Sequence changes in a nanobody against a bacterial CopG family regulator

The target is a CopG family transcriptional regulator from Bacteria; the chain modelled may be a single domain of it. The family is known for small DNA-binding proteins with a ribbon-helix-helix fold. The binder is a nanobody of 126 residues. Both chains are numbered sequentially from their first residue, so binder numbers do not follow an antibody scheme.

Target sequence: MGERKFKQSDYMSLQLMEIESFRMALSHQSEENVSFQDAVVLWIAQGYADEFRTQYMKNKGEAEPATA
Starting binder sequence: QVQLVESGGGPVEAGGSLRLSCAASGRTSSIDAMAWFRQAPGKEREFLSVLRSWSIFPSIADSVKGRFTMSRDPAKITVYLQMNGLKPEDTAVYYCAATTRRRLNLLYSPEDYDDWGQGTQVTVSS

This is the structural model for those sequences.
């Protein structure tokens, strides 16, 4: 019987990776280092958190980059 | 300015599969997001999916969830739409779109996109 992982922990780690990628994109655009806390605030305020939840629950959070 | 060229459309039987491609050229390093839309005769353009350059998780429209998936190549200049379980109601012209402006919304509207491909026809027969 395979080990069951809690959906909550996978969800959190994948979302944190997405927020960090978002933070890096914001920092590149502004030519300033945007803090992770500021990125989280924007992530929530712009509806990205709700969108991530919706898409993750529907599709198990899979994306398919061309090289994956 | 980004140029977009769709390919992979054509006739297909109901229940079949197609994979559409959209190749971007021009100022591709400025692309913030690429998306797929479709337009059936007499209807408005319908959002299907979007993927931001910094994300690995596309947003997929509820109407095609579980049947369509979106992906891109490592250079982020070509995106794909994998369409499975095709139905006659999927018959439409399929468009690729891109924006180079970072918009802090969900990018579901055609007005969010600056550059569009010519479209590729998908015709699903019963």
């Amino acid at each position: 019987m395979g080990e069951r992982k809690f959906k909550q922990s996978d969800y959190m780690s994948l979302q944190l990776m997405e927020i960090e990628s978002f933070r890096m994109a914001l920092s590149h655009q502004s030519e300033e280092n945007v803090s992770f806390q500021d990125a989280v605030v924007l992530w929530i305020a712009q509806g990205y958190a709700d969108e991530f939840r919706t898409q993750y629950m529907k599709n198990k959070g899979e994306a398919e980059p061309a090289t994956a | 300015q980004v140029q977009l060229v769709e390919s992979g459309g054509g006739p297909v039987e109901a229940g079949g599969s197609l994979r559409l491609s959209c190749a971007a050229s021009g100022r591709t390093s400025s692309i913030d997001a690429m998306a797929w839309f479709r337009q059936a005769p007499g209807k408005e353009r319908e959002f299907l999916s979007v993927l931001r350059s910094w994300s690995i998780f596309p947003s997929i429209a509820d109407s095609v969830k579980g049947r369509f998936t979106m992906s891109r190549d490592p250079a982020k200049i070509t995106v794909y739409l994998q369409m499975n379980g095709l139905k006659p109601e999927d018959t439409a012209v399929y468009y690729c779109a891109a924006t180079t402006r970072r918009r802090l919304n969900l990018l579901y509207s055609p007005e969010d996109y600056d550059d569009w491909g010519q479209g590729t026809q998908v015709t699903v027969s019963s």

All structures here are computed models, and every outcome is a judgement drawn from those models and not from a binding measurement.

The site on the target combines helical surface with a loop near the end of the chain. The helices offer a greasy patch (F22, A25, W43, Y48), acidic residues (E18, E51) and polar or basic ones (Q29, Q46, Q55, K58). The loop runs from A63 to A68. In the starting model, the second binding loop of the nanobody (CDR2) supplies much of the contact. Binder W54 packs on target S21, F22, A25, W43 and Y48, while binder F57 packs on L14, E18 and F52. Around them, binder R52, S55 and S59 hydrogen-bond to target Y48, E18 and E51. The third loop (CDR3) adds L104 against F22 and Q46, L106 against Y48 and E51, and Y108 hydrogen-bonded to E51. Binder framework residue D62 forms a salt bridge with target K58.

Each trial alters the best design so far. A change is carried forward only when the variant is predicted to be better; otherwise the next trial returns to the same design.

Trial 1. The change is W to F at position 54, in CDR2. Scoring W54F suggests much poorer binding to the target. In the best design so far, W54 packs on target S21, F22, A25, W43 and Y48, the broadest greasy contact in the interface. With F54, the model finds no dependable placement for the residue. Phenylalanine is still aromatic but smaller than tryptophan, so it probably fills this patch less completely.

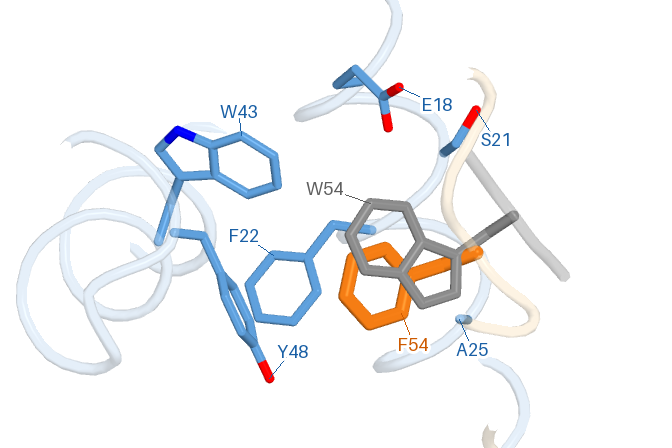
Close-up of W54F, with the old side chain in gray, the new one in orange and target residues E18, S21, F22, A25, W43 and Y48 in blue. The close-ups each come from a single predicted structure, whose polar contacts are dashed; the text goes by what most predictions agree on, which may be fewer bonds.

Trial 2. Two CDR2 changes are made together: W to R at position 54 and I to K at position 56. Relative to the best design so far, the pair makes the predicted interaction with the target far weaker. Before the changes, W54 covers the greasy patch, and I56 packs on target A63 while its backbone hydrogen-bonds to E18. Neither R54 nor K56 is placed with confidence. A charged arginine is a likely misfit for a patch built around F22, A25 and W43, but the trial cannot divide the loss between the two changes.

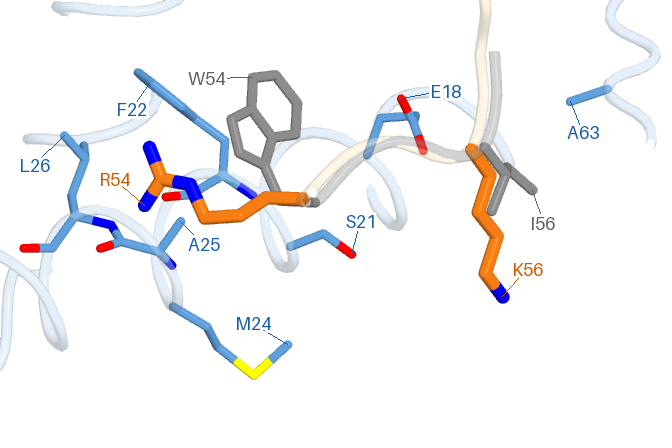
Close-up of W54R and I56K, the variant laid onto the earlier design's pose, with target residues E18, S21, F22, M24, A25, L26 and A63.

Trial 3. The change is S to E at position 55, in CDR2. The predicted affinity of the S55E variant probably sinks well below that of the best design so far. S55 is a small residue that hydrogen-bonds to target E18. E55 has no reliable position in the model, and that bond is no longer seen. Glutamate is both larger than serine and negatively charged, so it would probably sit poorly beside the acidic E18.

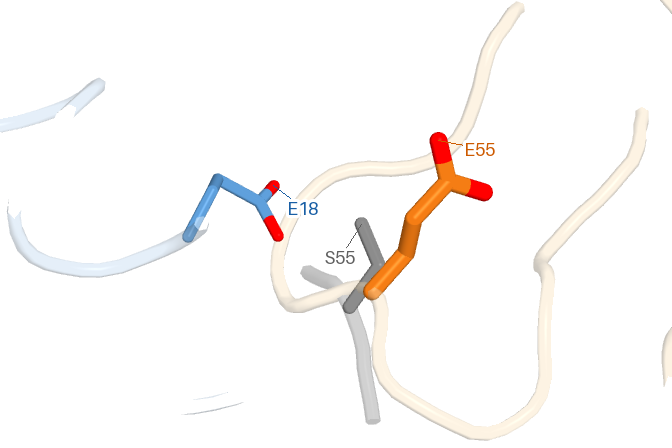
Close-up of S55E beside target residue E18.

Trial 4. The change is L to Y at position 104, in CDR3. Scoring L104Y suggests poorer binding to the target. L104 packs on target F22 and Q46; Y104 keeps Q46 but loses F22. Elsewhere, the hydrogen bond from binder R52 to target Y48 disappears, while binder L51 and I56 pick up contacts with P65 and A66 in the target's loop. The new contacts do not appear to make up for the loss. Tyrosine is bulkier and more polar than leucine, which may suit the surface near F22 less well.

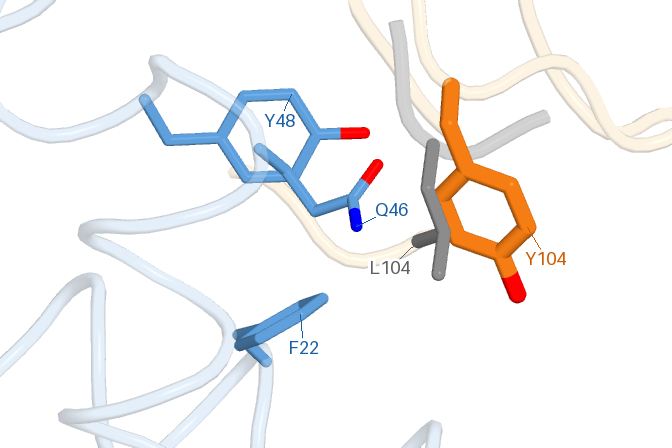
Close-up of L104Y with target residues F22, Q46 and Y48.

Trial 5. The change is I to E at position 56, in CDR2. Relative to the best design so far, I56E makes the predicted interaction with the target stronger. The backbone hydrogen bond from position 56 to target E18 is kept, while the packing of I56 on A63 is lost. No new contact is listed for E56, so the contacts alone do not explain the gain. E56 is carried forward, and this variant becomes the best design so far.

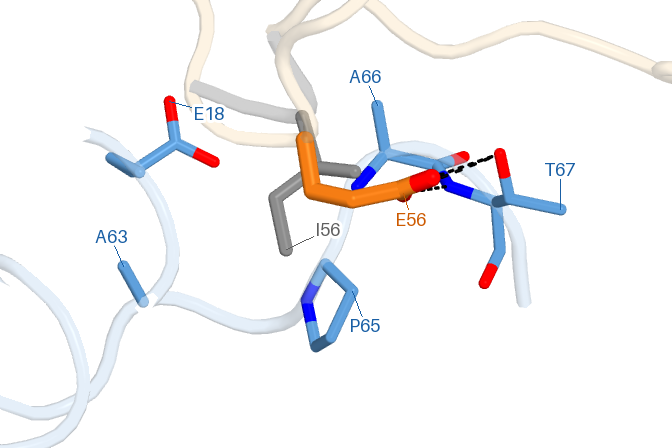
Close-up of I56E with target residues E18, A63, P65, A66 and T67.

Trial 6. The change is P to L at position 58, in CDR2. The P58L variant's predicted affinity probably falls well below that of the best design so far. Both P58 and L58 make only marginal contact with target Q55, and the neighbouring binder F57 even gains packing on E51. The contacts therefore do not account for the drop. One possibility is that replacing proline, which is unusually rigid, disturbs the shape of the loop.

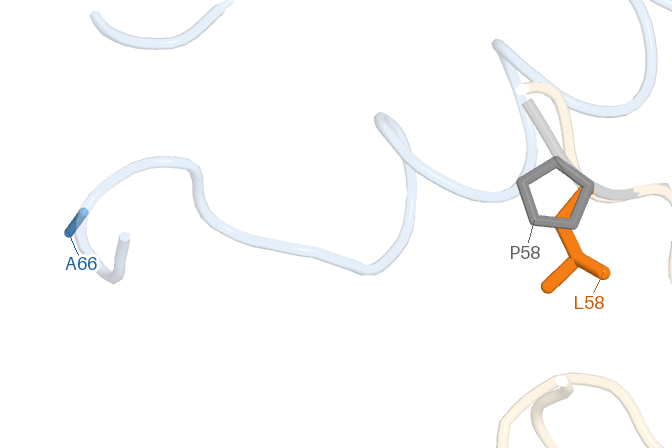
Close-up of P58L with target residue A66.

Trial 7. Two neighbouring CDR3 changes are made together: L to Q at position 104 and N to V at position 105. Scoring the pair suggests much poorer binding to the target. L104 had packed on target F22 and Q46, and N105 had only slight contact with Q46 and Y48. In the variant, neither Q104 nor V105 has a trustworthy position. Swapping a greasy leucine for a polar glutamine probably weakens the contact with F22, though the share of each change remains unknown.

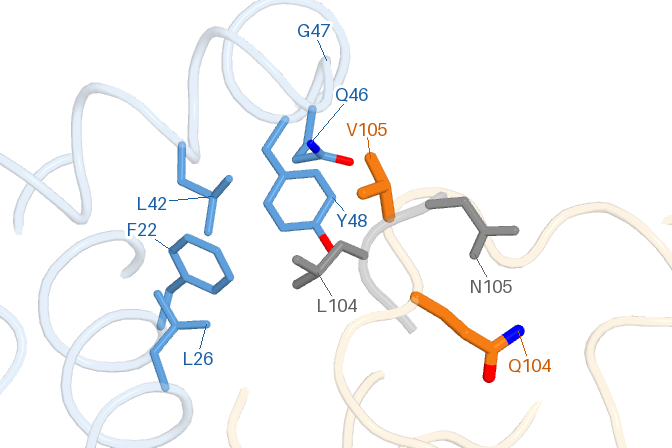
Close-up of L104Q and N105V, the variant laid onto the earlier design's pose, with target residues F22, L26, L42, Q46, G47 and Y48.

Trial 8. The change is S to R at position 55, in CDR2. Relative to the best design so far, S55R makes the predicted interaction with the target far weaker, even though R55 forms salt bridges with target E18 and E51. Several contacts shift around it. Binder E56 loses its backbone hydrogen bond to E18, F57 leaves F52 for E64 and P65, and S59 no longer packs on Q55. Arginine has the right charge for this acidic spot but is much larger than serine, so its bulk may be what displaces the rest of the loop.

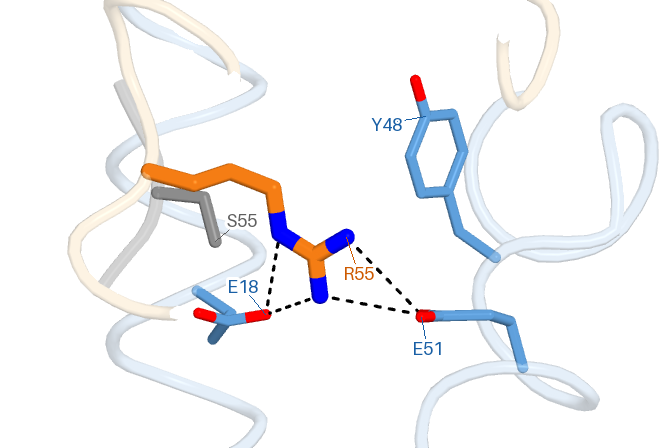
Close-up of S55R with target residues E18, Y48 and E51.

Trial 9. Two changes to tryptophan are made together: F57W in CDR2 and L104W in CDR3. The double variant's predicted affinity probably drops far below that of the best design so far. W57 keeps target E18 and F52 and gains L14 and A63, but gives up Q55 and Y56. W104 touches more of the target than L104 did, adding A25, L26 and Q29 to F22 and Q46, with hydrogen bonds to Q29 and Y48. More contact does not bring a better prediction here. Two large rings may be too bulky for the site, but the listed contacts do not show this, and the two changes are not separated.

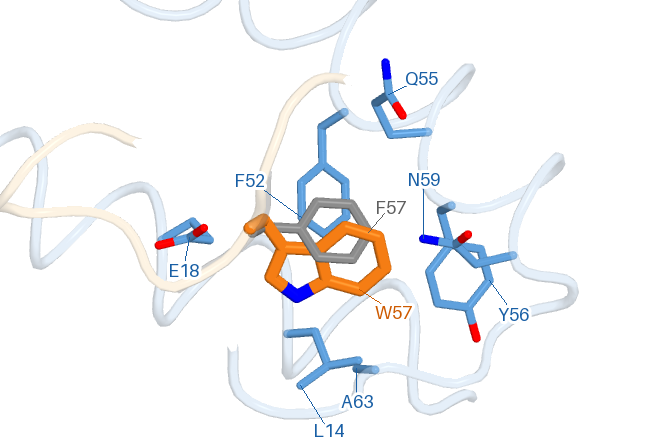
Close-up of F57W with target residues L14, E18, F52, Q55, Y56, N59 and A63.

Trial 10. Two CDR2 changes are made together: E to V at position 56 and S to D at position 59. Scoring the pair suggests much poorer binding to the target. Beforehand, the backbone of E56 hydrogen-bonds to target E18, and S59 hydrogen-bonds to E51 and packs on Q55. The model is unsure of both new residues. Placing a negative aspartate near the negative E51 is a plausible cause, but the loss of E56 could also contribute.

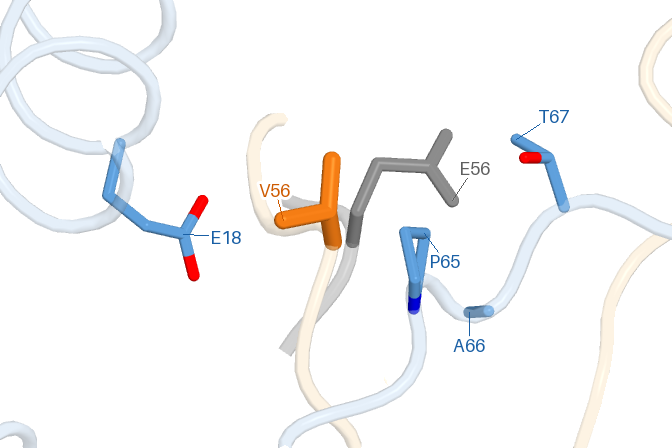
Close-up of E56V with target residues E18, P65, A66 and T67.

Trial 11. The change is S to E at position 59, in CDR2. Relative to the best design so far, S59E makes the predicted interaction with the target far weaker. S59 is small and neutral, bonding to target E51 and packing on Q55. E59 cannot be placed with any assurance, and both contacts go unseen. Glutamate probably meets repulsion from E51, since both carry negative charge.

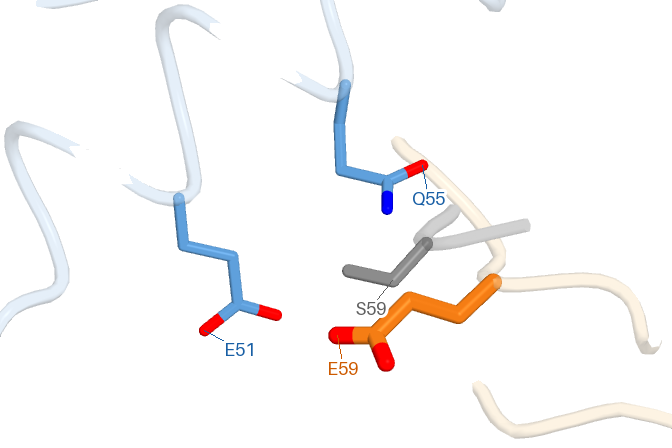
Close-up of S59E with target residues E51 and Q55.

Trial 12. The change is L to I at position 106, in CDR3. The L106I variant's predicted affinity probably sinks below that of the best design so far. I106 keeps the packing of L106 on target Y48 and E51 and adds G47. Binder S59 also gains packing on E51, and the backbone of L104 gains a hydrogen bond to Y48. Nothing in these contacts explains the decline. The two side chains are equally greasy but differently branched, so a subtle difference in fit is possible.

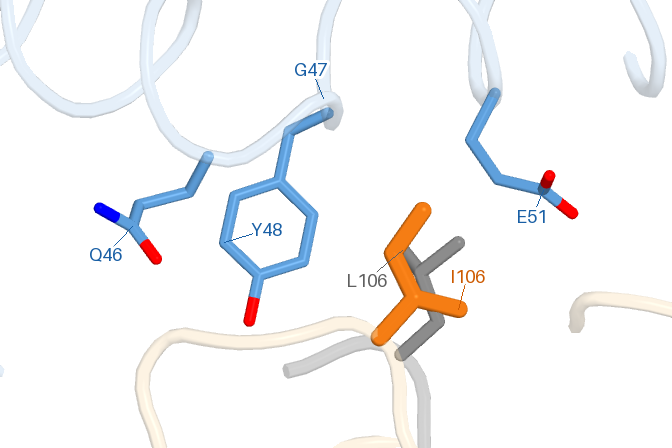
Close-up of L106I with target residues Q46, G47, Y48 and E51.

Trial 13. The change is R to N at position 52, in CDR2. Scoring R52N suggests much poorer binding to the target. R52 hydrogen-bonds to target Y48, at the edge of the patch covered by W54. N52 has no well-defined place in the model. Asparagine is polar but much shorter than arginine, so it probably cannot replace that reach.

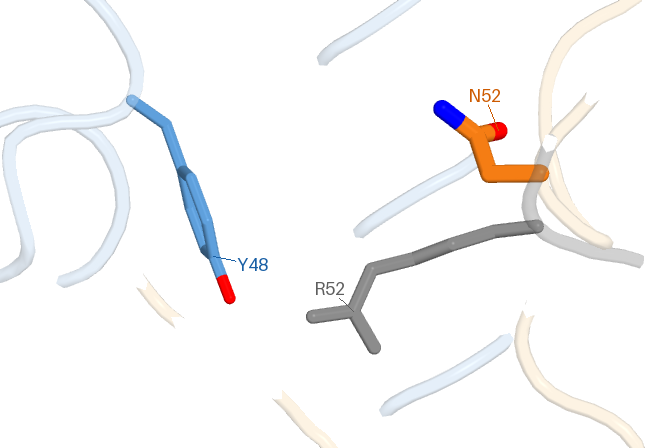
Close-up of R52N with target residue Y48.

Trial 14. The change is P to Q at position 58, in CDR2. Relative to the best design so far, P58Q makes the predicted interaction with the target far weaker. P58 has only slight contact with target Q55, so there is little direct contact to lose, yet Q58 is not confidently positioned. The contacts do not explain the size of the effect. Loss of proline's rigidity is again a possible reason.

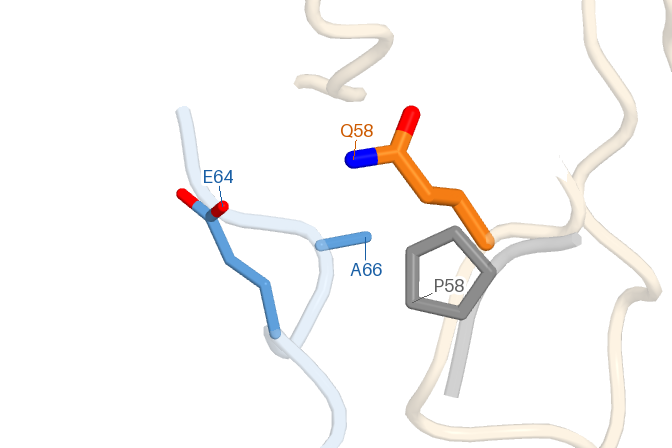
Close-up of P58Q with target residues E64 and A66.

Trial 15. The change is E to F at position 56, in CDR2. The E56F variant's predicted affinity probably stays about level with that of the best design so far, so E56 is retained. F56 keeps the backbone hydrogen bond to target E18, packs on M17 and E18, and adds a backbone-to-backbone bond with A66. Nearby, the backbone of binder W54 bonds to S21, and F57 reaches E64 and P65. These additions bring no predicted gain, and the contacts do not show what offsets them.

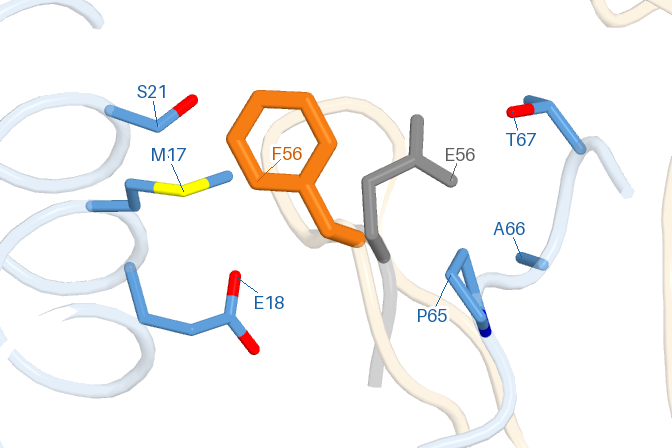
Close-up of E56F with target residues M17, E18, S21, P65, A66 and T67.

Trial 16. The change is F to P at position 57, in CDR2. Scoring F57P suggests much poorer binding to the target. F57 packs on target E18, F52, Q55 and Y56. P57 has no position the model can support. Proline lacks the aromatic ring that made these contacts, which probably leaves much of this surface uncovered.

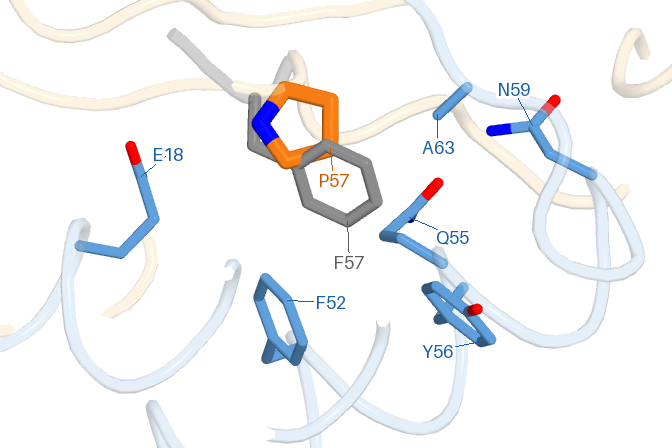
Close-up of F57P, the variant laid onto the earlier design's pose, with target residues E18, F52, Q55, Y56, N59 and A63.

Trial 17. Two changes are made together: R to E at position 52, in CDR2, and Y to Q at position 108, in CDR3. Relative to the best design so far, the pair makes the predicted interaction with the target far weaker. R52 had hydrogen-bonded to target Y48, and Y108 to E51. Neither E52 nor Q108 is located with confidence. Putting a negative charge on a surface that already holds E18 and E51 is probably unfavorable, but the effect of Y108Q cannot be read separately.

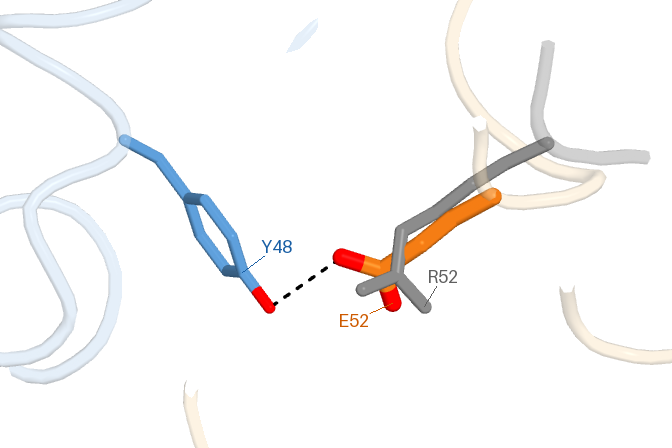
Close-up of R52E with target residue Y48.

Trial 18. Two changes are made together: P to S at position 58, in CDR2, and R to H at position 102, in CDR3. The double variant's predicted affinity probably rises above that of the best design so far. S58 has the same slight contact with target Q55 as P58. H102 keeps the packing of R102 on Q29 and adds a hydrogen bond to it, while the backbone of binder L104 gains one to Y48. The new bond to Q29 may help, but the trial does not show which change is responsible. Both are carried forward, and this variant becomes the best design so far.

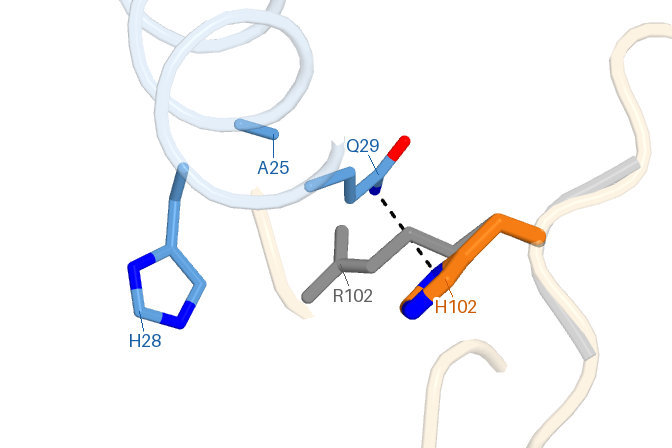
Close-up of R102H with target residues A25, H28 and Q29.

The overall best design is the one from trial 18. It differs from the start by I56E, P58S and R102H, and it is predicted to bind better than the start, with moderate confidence in the modelled interface.

Final binder sequence: QVQLVESGGGPVEAGGSLRLSCAASGRTSSIDAMAWFRQAPGKEREFLSVLRSWSEFSSIADSVKGRFTMSRDPAKITVYLQMNGLKPEDTAVYYCAATTRHRLNLLYSPEDYDDWGQGTQVTVSS

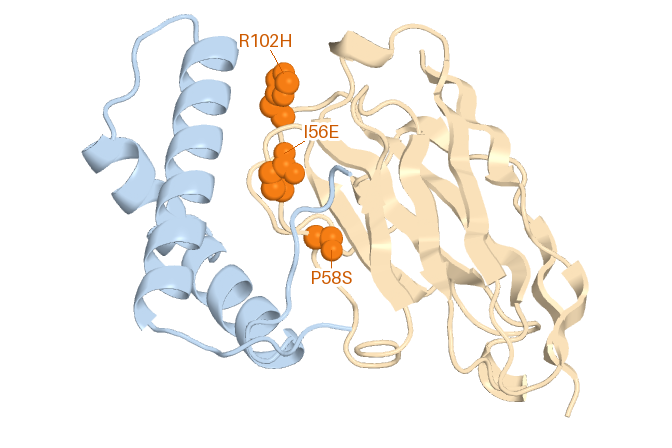
The whole final complex, with the target in pale blue, the binder in pale orange and the side chains that differ from the start shown as orange spheres.

What this target wants from a binder

The predictions favor a large aromatic anchor at binder position 54, over target S21, F22, A25, W43 and Y48. Tryptophan does this job; phenylalanine fares much worse, and arginine fails when paired with I56K. Position 57 favors phenylalanine over proline. Tryptophan there was tried only alongside L104W, so its own effect is open.

In CDR3, leucine is favored at 104 and 106. Tyrosine at 104 is predicted to be worse on its own, while glutamine and tryptophan there fail only in combination with other changes. Even the close substitute isoleucine lowers the prediction at 106.

Beside the acidic residues E18 and E51, the predictions favor small, neutral serines at binder positions 55 and 59. Glutamate is strongly disfavored at both. Arginine at 55 is too, despite its salt bridges, so opposite charge alone is not enough. Position 52 favors arginine, which bonds to Y48; asparagine is a poor replacement.

Position 56 is more tolerant. Glutamate improves on isoleucine, and phenylalanine performs about as well as glutamate. In the final model, the E56 side chain also hydrogen-bonds to T67 in the target's loop. At position 58, leucine and glutamine are strongly disfavored, while serine is acceptable together with R102H. Histidine at 102 is promising for its bond to Q29, though its benefit has not been isolated.

The main things to avoid are added negative charge near E18 and E51, a smaller or charged residue in place of W54, and bulk at position 55. Counting contacts is also a weak guide: several variants gain contacts and are still predicted to bind less well.